Scientist: What is the target, and where does the binder sit?

Colleague: It is a CCDC93 N-terminal domain-containing protein from Protostomia, possibly just one domain of it. An antibody Fv is modelled against a mostly helical site that mixes hydrophobic, polar and charged side chains.

Scientist: Here are the sequences, numbered sequentially along each chain rather than by an antibody scheme.

Target: DVKEDEDQNLKLQETIELLVASGFFRARIKGLSPFDKVVGGMVWCISVCSYDINVDLFFQENSTIGQKIALTEKIVNVLNLMKCPHRVDPHQIQGLDFIHIFPVVQWLVKKAIESRKDYEDENRSHALMHFNR

Starting Fv: VH: DVQLQESGPSLVKPSQTLSLTCSVTGDSISRGAWSWIRKFPGNRLEYMGYVYSSENLYYNPSLKSRISITRDTSKNQYYLDLNSVTTEDTATYYCANSSLQYWGQGTLVTVSA VL: DIVLTQSPATLSVTPGNSVSLSCRASQSVDYLLHWYQQKSHESPRLLIKFTSTRISGIPSRFSGSGSGTDFTLSINSVETEDFGMYFCQQLMGDNITFGGGTKLEIK

Modelled complex:
């Protein structure tokens, strides 16, 4: 379906741009799959915002379908604990439904940027960009 | 509630293409991945593959040369095409979401001369 | 492919008694194993995801345990509605596979 693929690809590009702006520079890597760019970015943003959540989010590139299902279920649980106002289901993330993922990423990026806006947050954010999760 | 319903022929001749449709209600198929699974006589289940988009799909390697899974978001349907069938492809075919929590009712397809 | 071997093939039980169904994997699937029930003329019904997490609405008499290569579905005090086929499924490998099933039938 050419029309839908174009709309989803546009939202993917917008999502990548937001993740890069948040400091997740791996979203630029040419050979990284869309799942790994976006879901890796979501996990990264969560780690910047909510280091005290008692759910271990382990992201691995090139994961199997079962590993993707397990991680996306944990991500949705964490988003609920963070009180994200945008609903997303695990299968929407698994299926790369960027139209519905984008508002979630937009919200996460905003939260991550707010955590780093002042002098202390900028210093801490710079350290976190060296992937000390 | 997400509901899935298989439709298509119940009888297919050897060497032809088996074509099935899954109609989804209660969710948009553009949101997620959608699977086909089959159950052979004797209760053996086989995962056939899934589709998210034209670039994000997976086919069971044992079927890879013969299987195609496609979708039509305007009709909220996705499809199974299995080429060059033999009597060994006789099975009940199910559509399901990617986590295999929501399943269709299944449709029996017999491959017979 | 990861092969899942379920035993026994058939298990006869009097309602009220407890049973355990075995699923053994040919290589480690970590905890990425699900259990399904399928009654006659019905689609498979997911009971337990990820070894031990019971799906909402599934009675507490169903529980799952195990890790790696050896997994068990336990049914305490079997009820008449529990008779049917039970399948395990792994999601660790590149290819999703199912076990051959255990038929639970009335003794």
């Amino acid at each position: 379906d050419v029309k839908e693929d174009e709309d989803q690809n546009l939202k993917l590009q917008e999502t990548i741009e937001l993740l890069v702006a948040s400091g997740f520079f791996r979203a630029r890597i040419k050979g990284l799959s869309p799942f790994d760019k976006v879901v890796g970015g979501m996990v990264w943003c969560i780690s910047v915002c909510s280091y005290d959540i008692n759910v271990d989010l382990f992201f691995q590139e090139n994961s199997t379908i079962g590993q993707k299902i397990a991680l996306t279920e944990k991500i949705v649980n964490v988003l609920n604990l963070m009180k994200c106002p945008h609903r997303v289901d695990p299968h929407q993330i698994q299926g790369l439904d960027f139209i519905h993922i984008f508002p979630v990423v937009q919200w996460l990026v905003k939260k991550a940027i707010e955590s780093r806006k002042d002098y202390e947050d900028e210093n801490r954010s710079h350290a976190l960009m060296h992937f000390n999760r | 509630d997400v509901q899935l319903q298989e439709s298509g022929p119940s009888l297919v001749k050897p060497s032809q293409t088996l074509s099935l449709t899954c109609s989804v209600t209660g969710d948009s198929i553009s949101r997620g991945a959608w699977s086909w699974i089959r159950k052979f006589p004797g209760n053996r289940l086989e995962y056939m593959g899934y589709v998210y988009s034209s670039e994000n799909l997976y086919y069971n390697p044992s079927l890879k040369s013969r299987i195609s899974i496609t979708r039509d978001t305007s009709k909220n349907q996705y499809y199974l095409d299995l080429n060059s069938v033999t009597t060994e492809d006789t099975a009940t075919y199910y559509c399901a979401n990617s986590s295999l929590q929501y399943w269709g009712q299944g449709t029996l397809v017999t491959v017979s001369a | 492919d990861i092969v899942l071997t379920q035993s026994p093939a058939t298990l006869s039980v009097t309602p009220g008694n407890s049973v355990s169904l075995s699923c053994r994997a040919s290589q480690s699937v970590d905890y990425l194993l699900h259990w399904y029930q399928q009654k006659s003329h019905e689609s498979p019904r997911l009971l337990i995801k990820f070894t031990s997490t019971r799906i909402s609405g599934i009675p507490s008499r169903f529980s799952g345990s195990g890790s790696g290569t050896d997994f068990t579905l336990s049914i305490n005090s079997v009820e008449t509605e529990d008779f049917g086929m039970y399948f395990c499924q792994q999601l660790m490998g590149d290819n999703i596979t199912f076990g051959g099933g255990t038929k639970l039938e009335i003794k």

Colleague: All structures and binding changes here are computed predictions, not measurements. Each edit is made on the best design so far, the reference, and compared with it.

Scientist: What does heavy Y52Q do in CDR-H2?

Colleague: Computed binding goes up, and this becomes the reference. Tyrosine hydrogen-bonds to the backbone of target Q94, whereas glutamine bonds to that of G95 and rests against G95 and L96. The pose shifts, and heavy R31 gains salt bridges with target E4 and D97. The slimmer side chain may let the antibody settle differently.

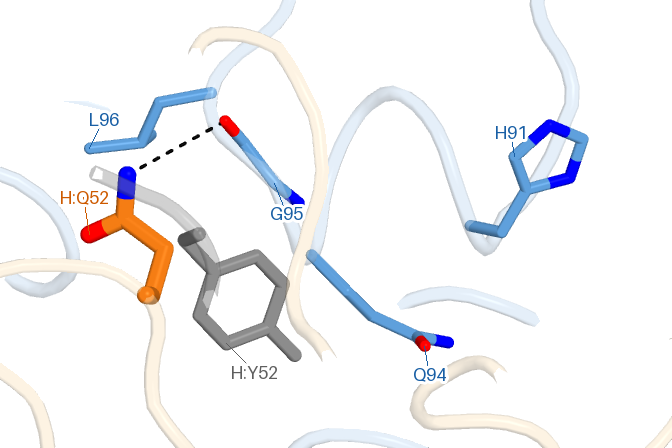
Heavy Y52Q with target H91, Q94, G95 and L96, showing the old side chain in gray, the new in orange and target residues in blue. In every panel, a dashed line is a polar contact in that particular model; only those that persist from model to model count as bonds in the text.

Scientist: And heavy G32N, in CDR-H1?

Colleague: The modelled interface deteriorates sharply, so the reference stands. Glycine only grazes target G95, and the asparagine variant cannot be placed reliably, leaving no contacts to explain the loss.

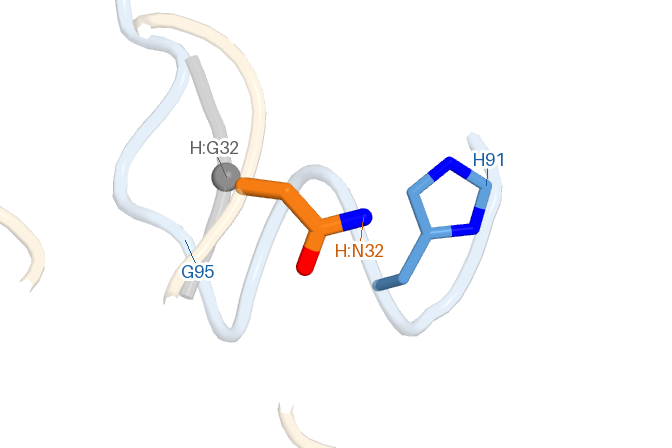
Heavy G32N with target H91 and G95.

Scientist: How does heavy S98M fare in CDR-H3?

Colleague: It is predicted to be very helpful and is carried forward. Serine's hydrogen bond to target Q94 gives way to methionine lying against I65, K68, I69 and Q94. A long, flexible, nonpolar side chain plausibly suits those helical isoleucines. Heavy Y47, S99 and Y102 also gain contact with target I65, I69 and H91, respectively.

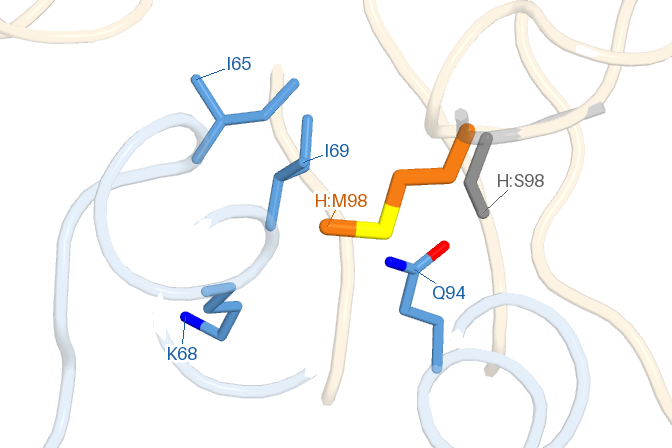
Heavy S98M with target I65, K68, I69 and Q94.

Scientist: What about heavy S30P in CDR-H1?

Colleague: Computed binding goes down, so serine stays. It hydrogen-bonds to target E4, while proline finds no lasting contact, and heavy S28 loses its bond to E4 too. Proline cannot donate a hydrogen bond and restricts the backbone, either of which could matter beside this glutamate.

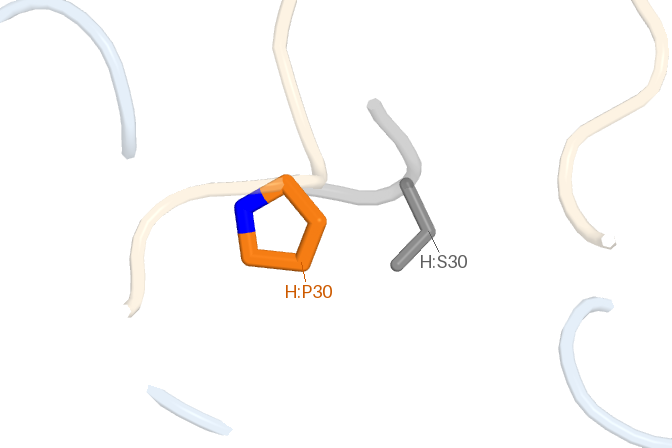
Heavy S30P, with the old binder laid onto the new pose and no target residue near enough to draw.

Scientist: What happens with the reversal, heavy Q52Y?

Colleague: It is predicted to be very harmful, and glutamine is retained. Tyrosine still touches target G95 but loses the backbone hydrogen bond and the L96 contact. The pose moves, and heavy R31 loses its salt bridge to target E4. Glutamine thus appears to fit better with either serine or methionine at heavy 98.

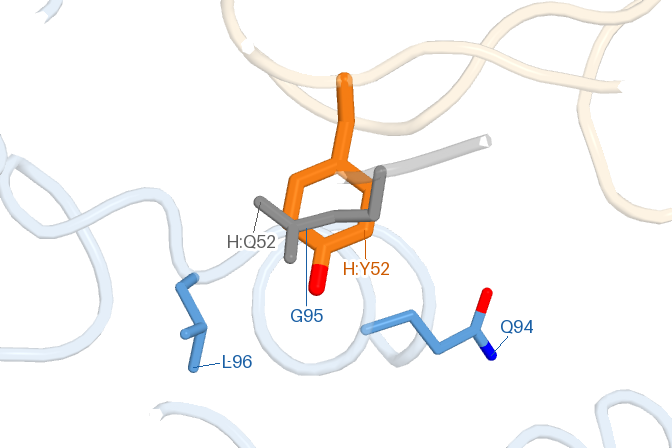
Heavy Q52Y with target Q94, G95 and L96.

Scientist: And heavy Y102N in CDR-H3?

Colleague: The modelled interface deteriorates, so the edit is dropped. Tyrosine leans on target H91, which asparagine is probably too short to reach steadily. Heavy S99 also loses contact with target I69.

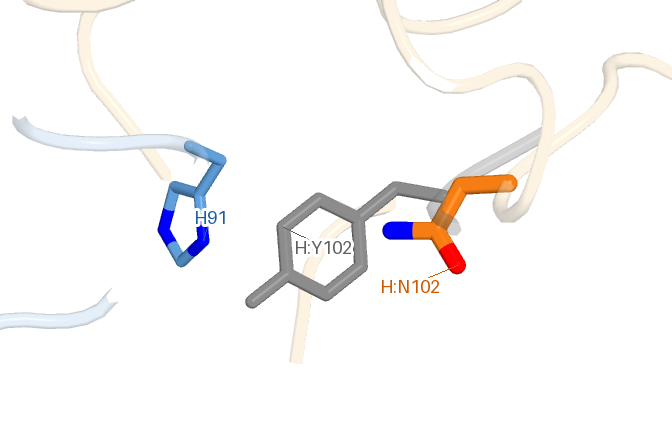
Heavy Y102N with target H91.

Scientist: What does heavy S30T do?

Colleague: It is predicted to be harmless, without displacing the reference. Threonine keeps a hydroxyl and the hydrogen bond to target E4, which may be why it is tolerated where proline is not. Elsewhere, heavy S28 loses its E4 bond while heavy R71 gains a salt bridge to target D5.

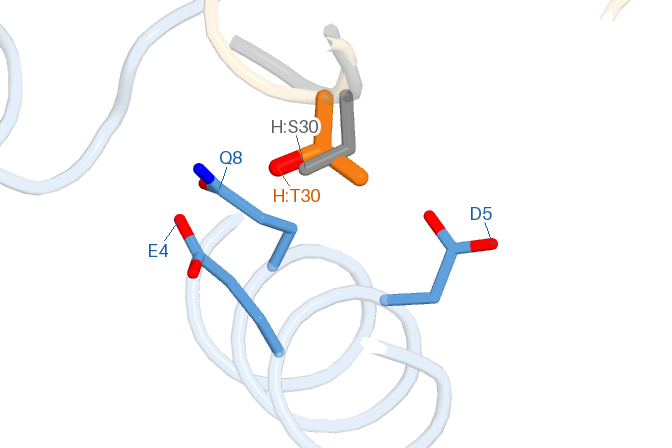
Heavy S30T with target E4, D5 and Q8.

Scientist: How about heavy Y102L?

Colleague: Computed binding goes down steeply, and tyrosine stays. Leucine also fails to hold target H91. The pose shifts, with heavy L100 meeting H91 instead and heavy Y47 leaving target I65. Both trials here suggest that the aromatic ring's reach or shape matters, beyond hydrophobicity alone.

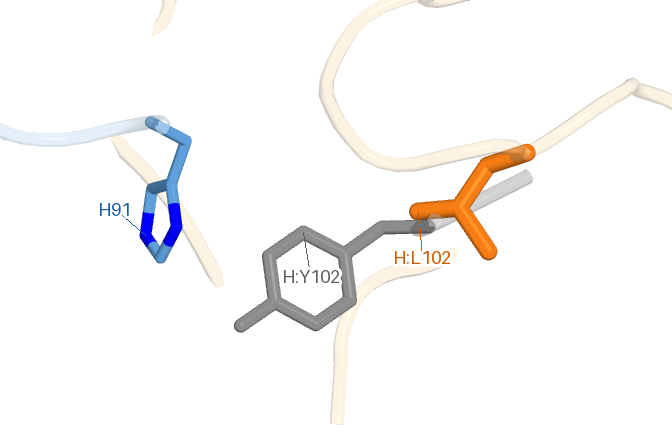
Heavy Y102L with target H91.

Scientist: What comes of heavy M98Y?

Colleague: The modelled interface holds about level, so methionine remains. Tyrosine covers target I65, I69 and Q94, though not K68. This position seems to favor a large side chain with nonpolar surface, whether flexible or aromatic.

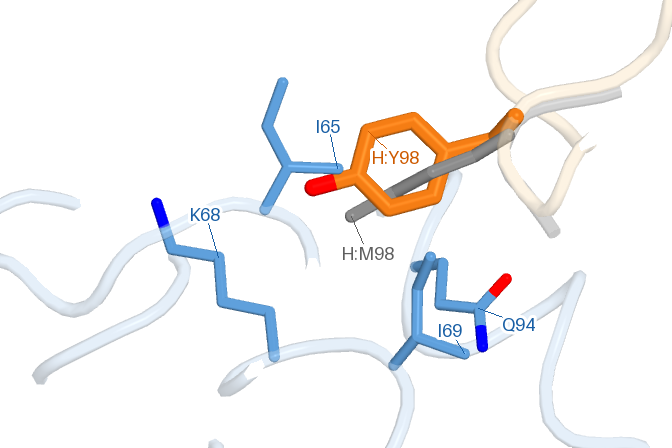
Heavy M98Y with target I65, K68, I69 and Q94.

Scientist: And light L32I, in CDR-L1?

Colleague: That edit is predicted to be harmful and is discarded. Leucine just brushes target A70, while isoleucine has no stable contact. Light Y31 gains a hydrogen bond to target K74, but heavy Y102 loses target H91. Branching nearer the backbone might disturb the loop, though such a faint local contact explains little.

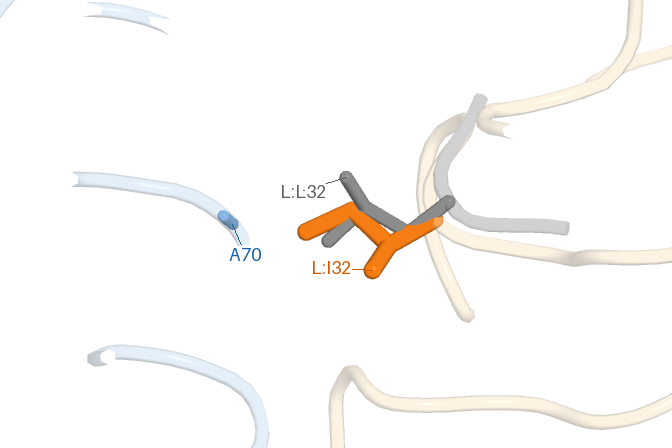
Light L32I with target A70.

Scientist: What does heavy G32N do on the current reference?

Colleague: The modelled interface improves, making this the new reference. Glycine only skims target H91 and G95, whereas asparagine sits against H91. Heavy R31 gains contact with target Q92, heavy S53 with Q8, and heavy Q52 bonds to the Q94 backbone, although heavy S28 and S30 lose their bonds to target E4. Only heavy S98M separates this from the earlier G32N trial, so methionine may support a pose that accommodates asparagine.

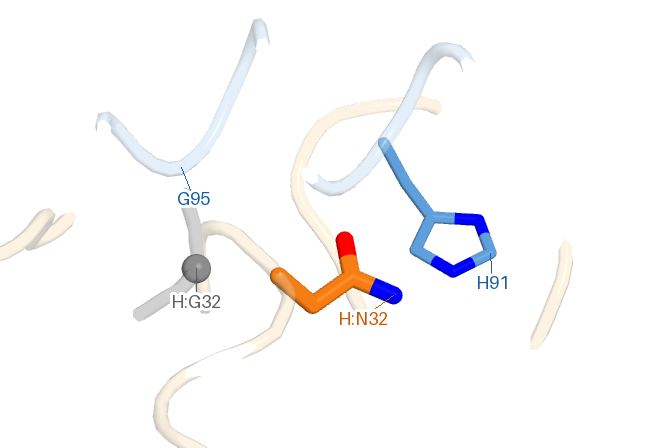
Heavy G32N with target H91 and G95.

Scientist: How does heavy S53R fare in CDR-H2?

Colleague: Computed binding goes down, and serine is kept. Arginine adds a salt bridge to target D5 and contact with F98, but the backbone-to-backbone hydrogen bond with G95 disappears. Neighboring heavy S54 also loses its bonds to target D5 and N9. The added bulk probably disrupts a close fit worth more than the charge pair.

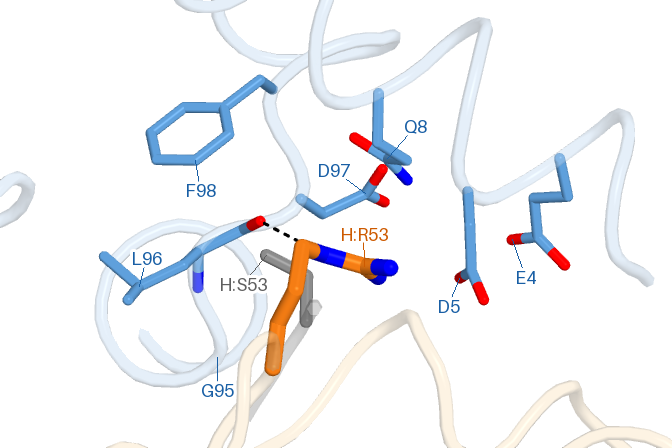
Heavy S53R with target E4, D5, Q8, G95, L96, D97 and F98.

Scientist: What about light G93H in CDR-L3?

Colleague: Computed binding is essentially unchanged, as is the reference. Both residues only graze target T64, so the added ring seems to find little to grip. Light D94 gains contacts with target T64 and I65, without evident benefit.

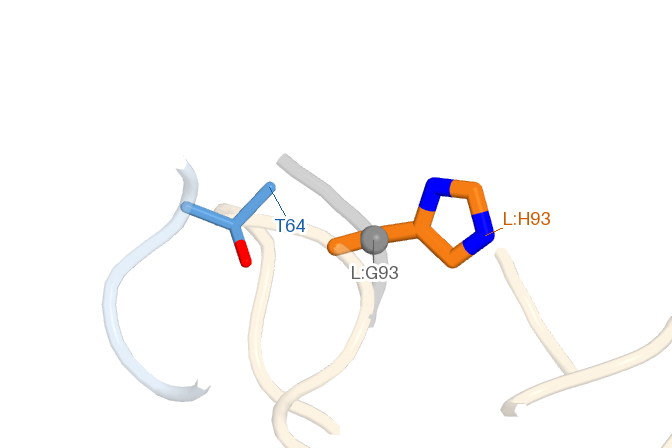
Light G93H with target T64.

Scientist: And heavy R31N in CDR-H1?

Colleague: It is predicted to be harmless but is not adopted. Asparagine preserves arginine's contact with target Q92 and adds hydrogen bonds to it, while heavy S30 regains its bond to target E4. Such bonds may do little more than replace those made with water.

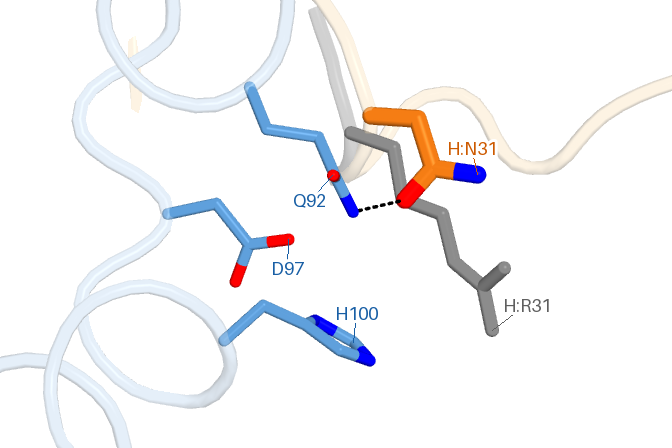
Heavy R31N with target Q92, D97 and H100.

Scientist: Which design is best overall?

Colleague: The one carrying heavy G32N+Y52Q+S98M. Its computed binding is far above the start's, and its interface is predicted with confidence.

Final Fv: VH: DVQLQESGPSLVKPSQTLSLTCSVTGDSISRNAWSWIRKFPGNRLEYMGYVQSSENLYYNPSLKSRISITRDTSKNQYYLDLNSVTTEDTATYYCANMSLQYWGQGTLVTVSA VL: DIVLTQSPATLSVTPGNSVSLSCRASQSVDYLLHWYQQKSHESPRLLIKFTSTRISGIPSRFSGSGSGTDFTLSINSVETEDFGMYFCQQLMGDNITFGGGTKLEIK

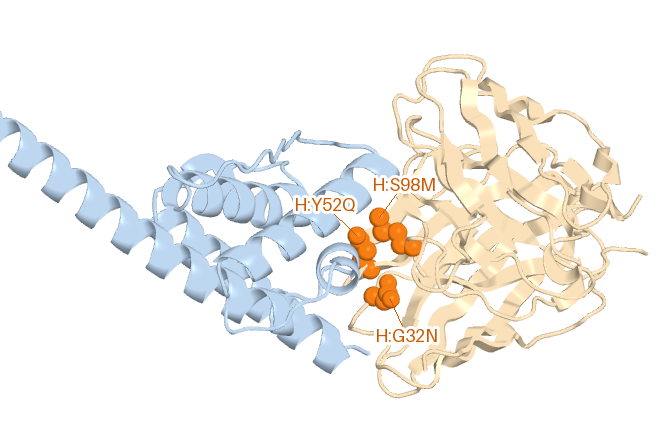
The whole final complex, with the target pale blue, the binder pale orange and side chains that differ from the start as orange spheres.

Scientist: So what does this target want from a binder?

Colleague: The predictions favor a large side chain, methionine or tyrosine, at heavy 98 by target I65 and I69. Along target Q94 to L96, they favor glutamine at heavy 52 and a small serine at heavy 53, with hydrogen bonds to the target backbone. Asparagine at heavy 32 suits target H91, but helps only in the trial with heavy M98 present. On the light chain, the unedited F50 and I96 cover the target's isoleucines, L91 bonds to T64 and G66, and K49 pairs with E73.

They also favor keeping a hydroxyl at heavy 30, leucine at light 32 and tyrosine at heavy 102, although the heavy pair make no steady target contact in the final model. They disfavor proline at heavy 30, tyrosine at heavy 52, and trading backbone hydrogen bonds at heavy 53 for an arginine salt bridge.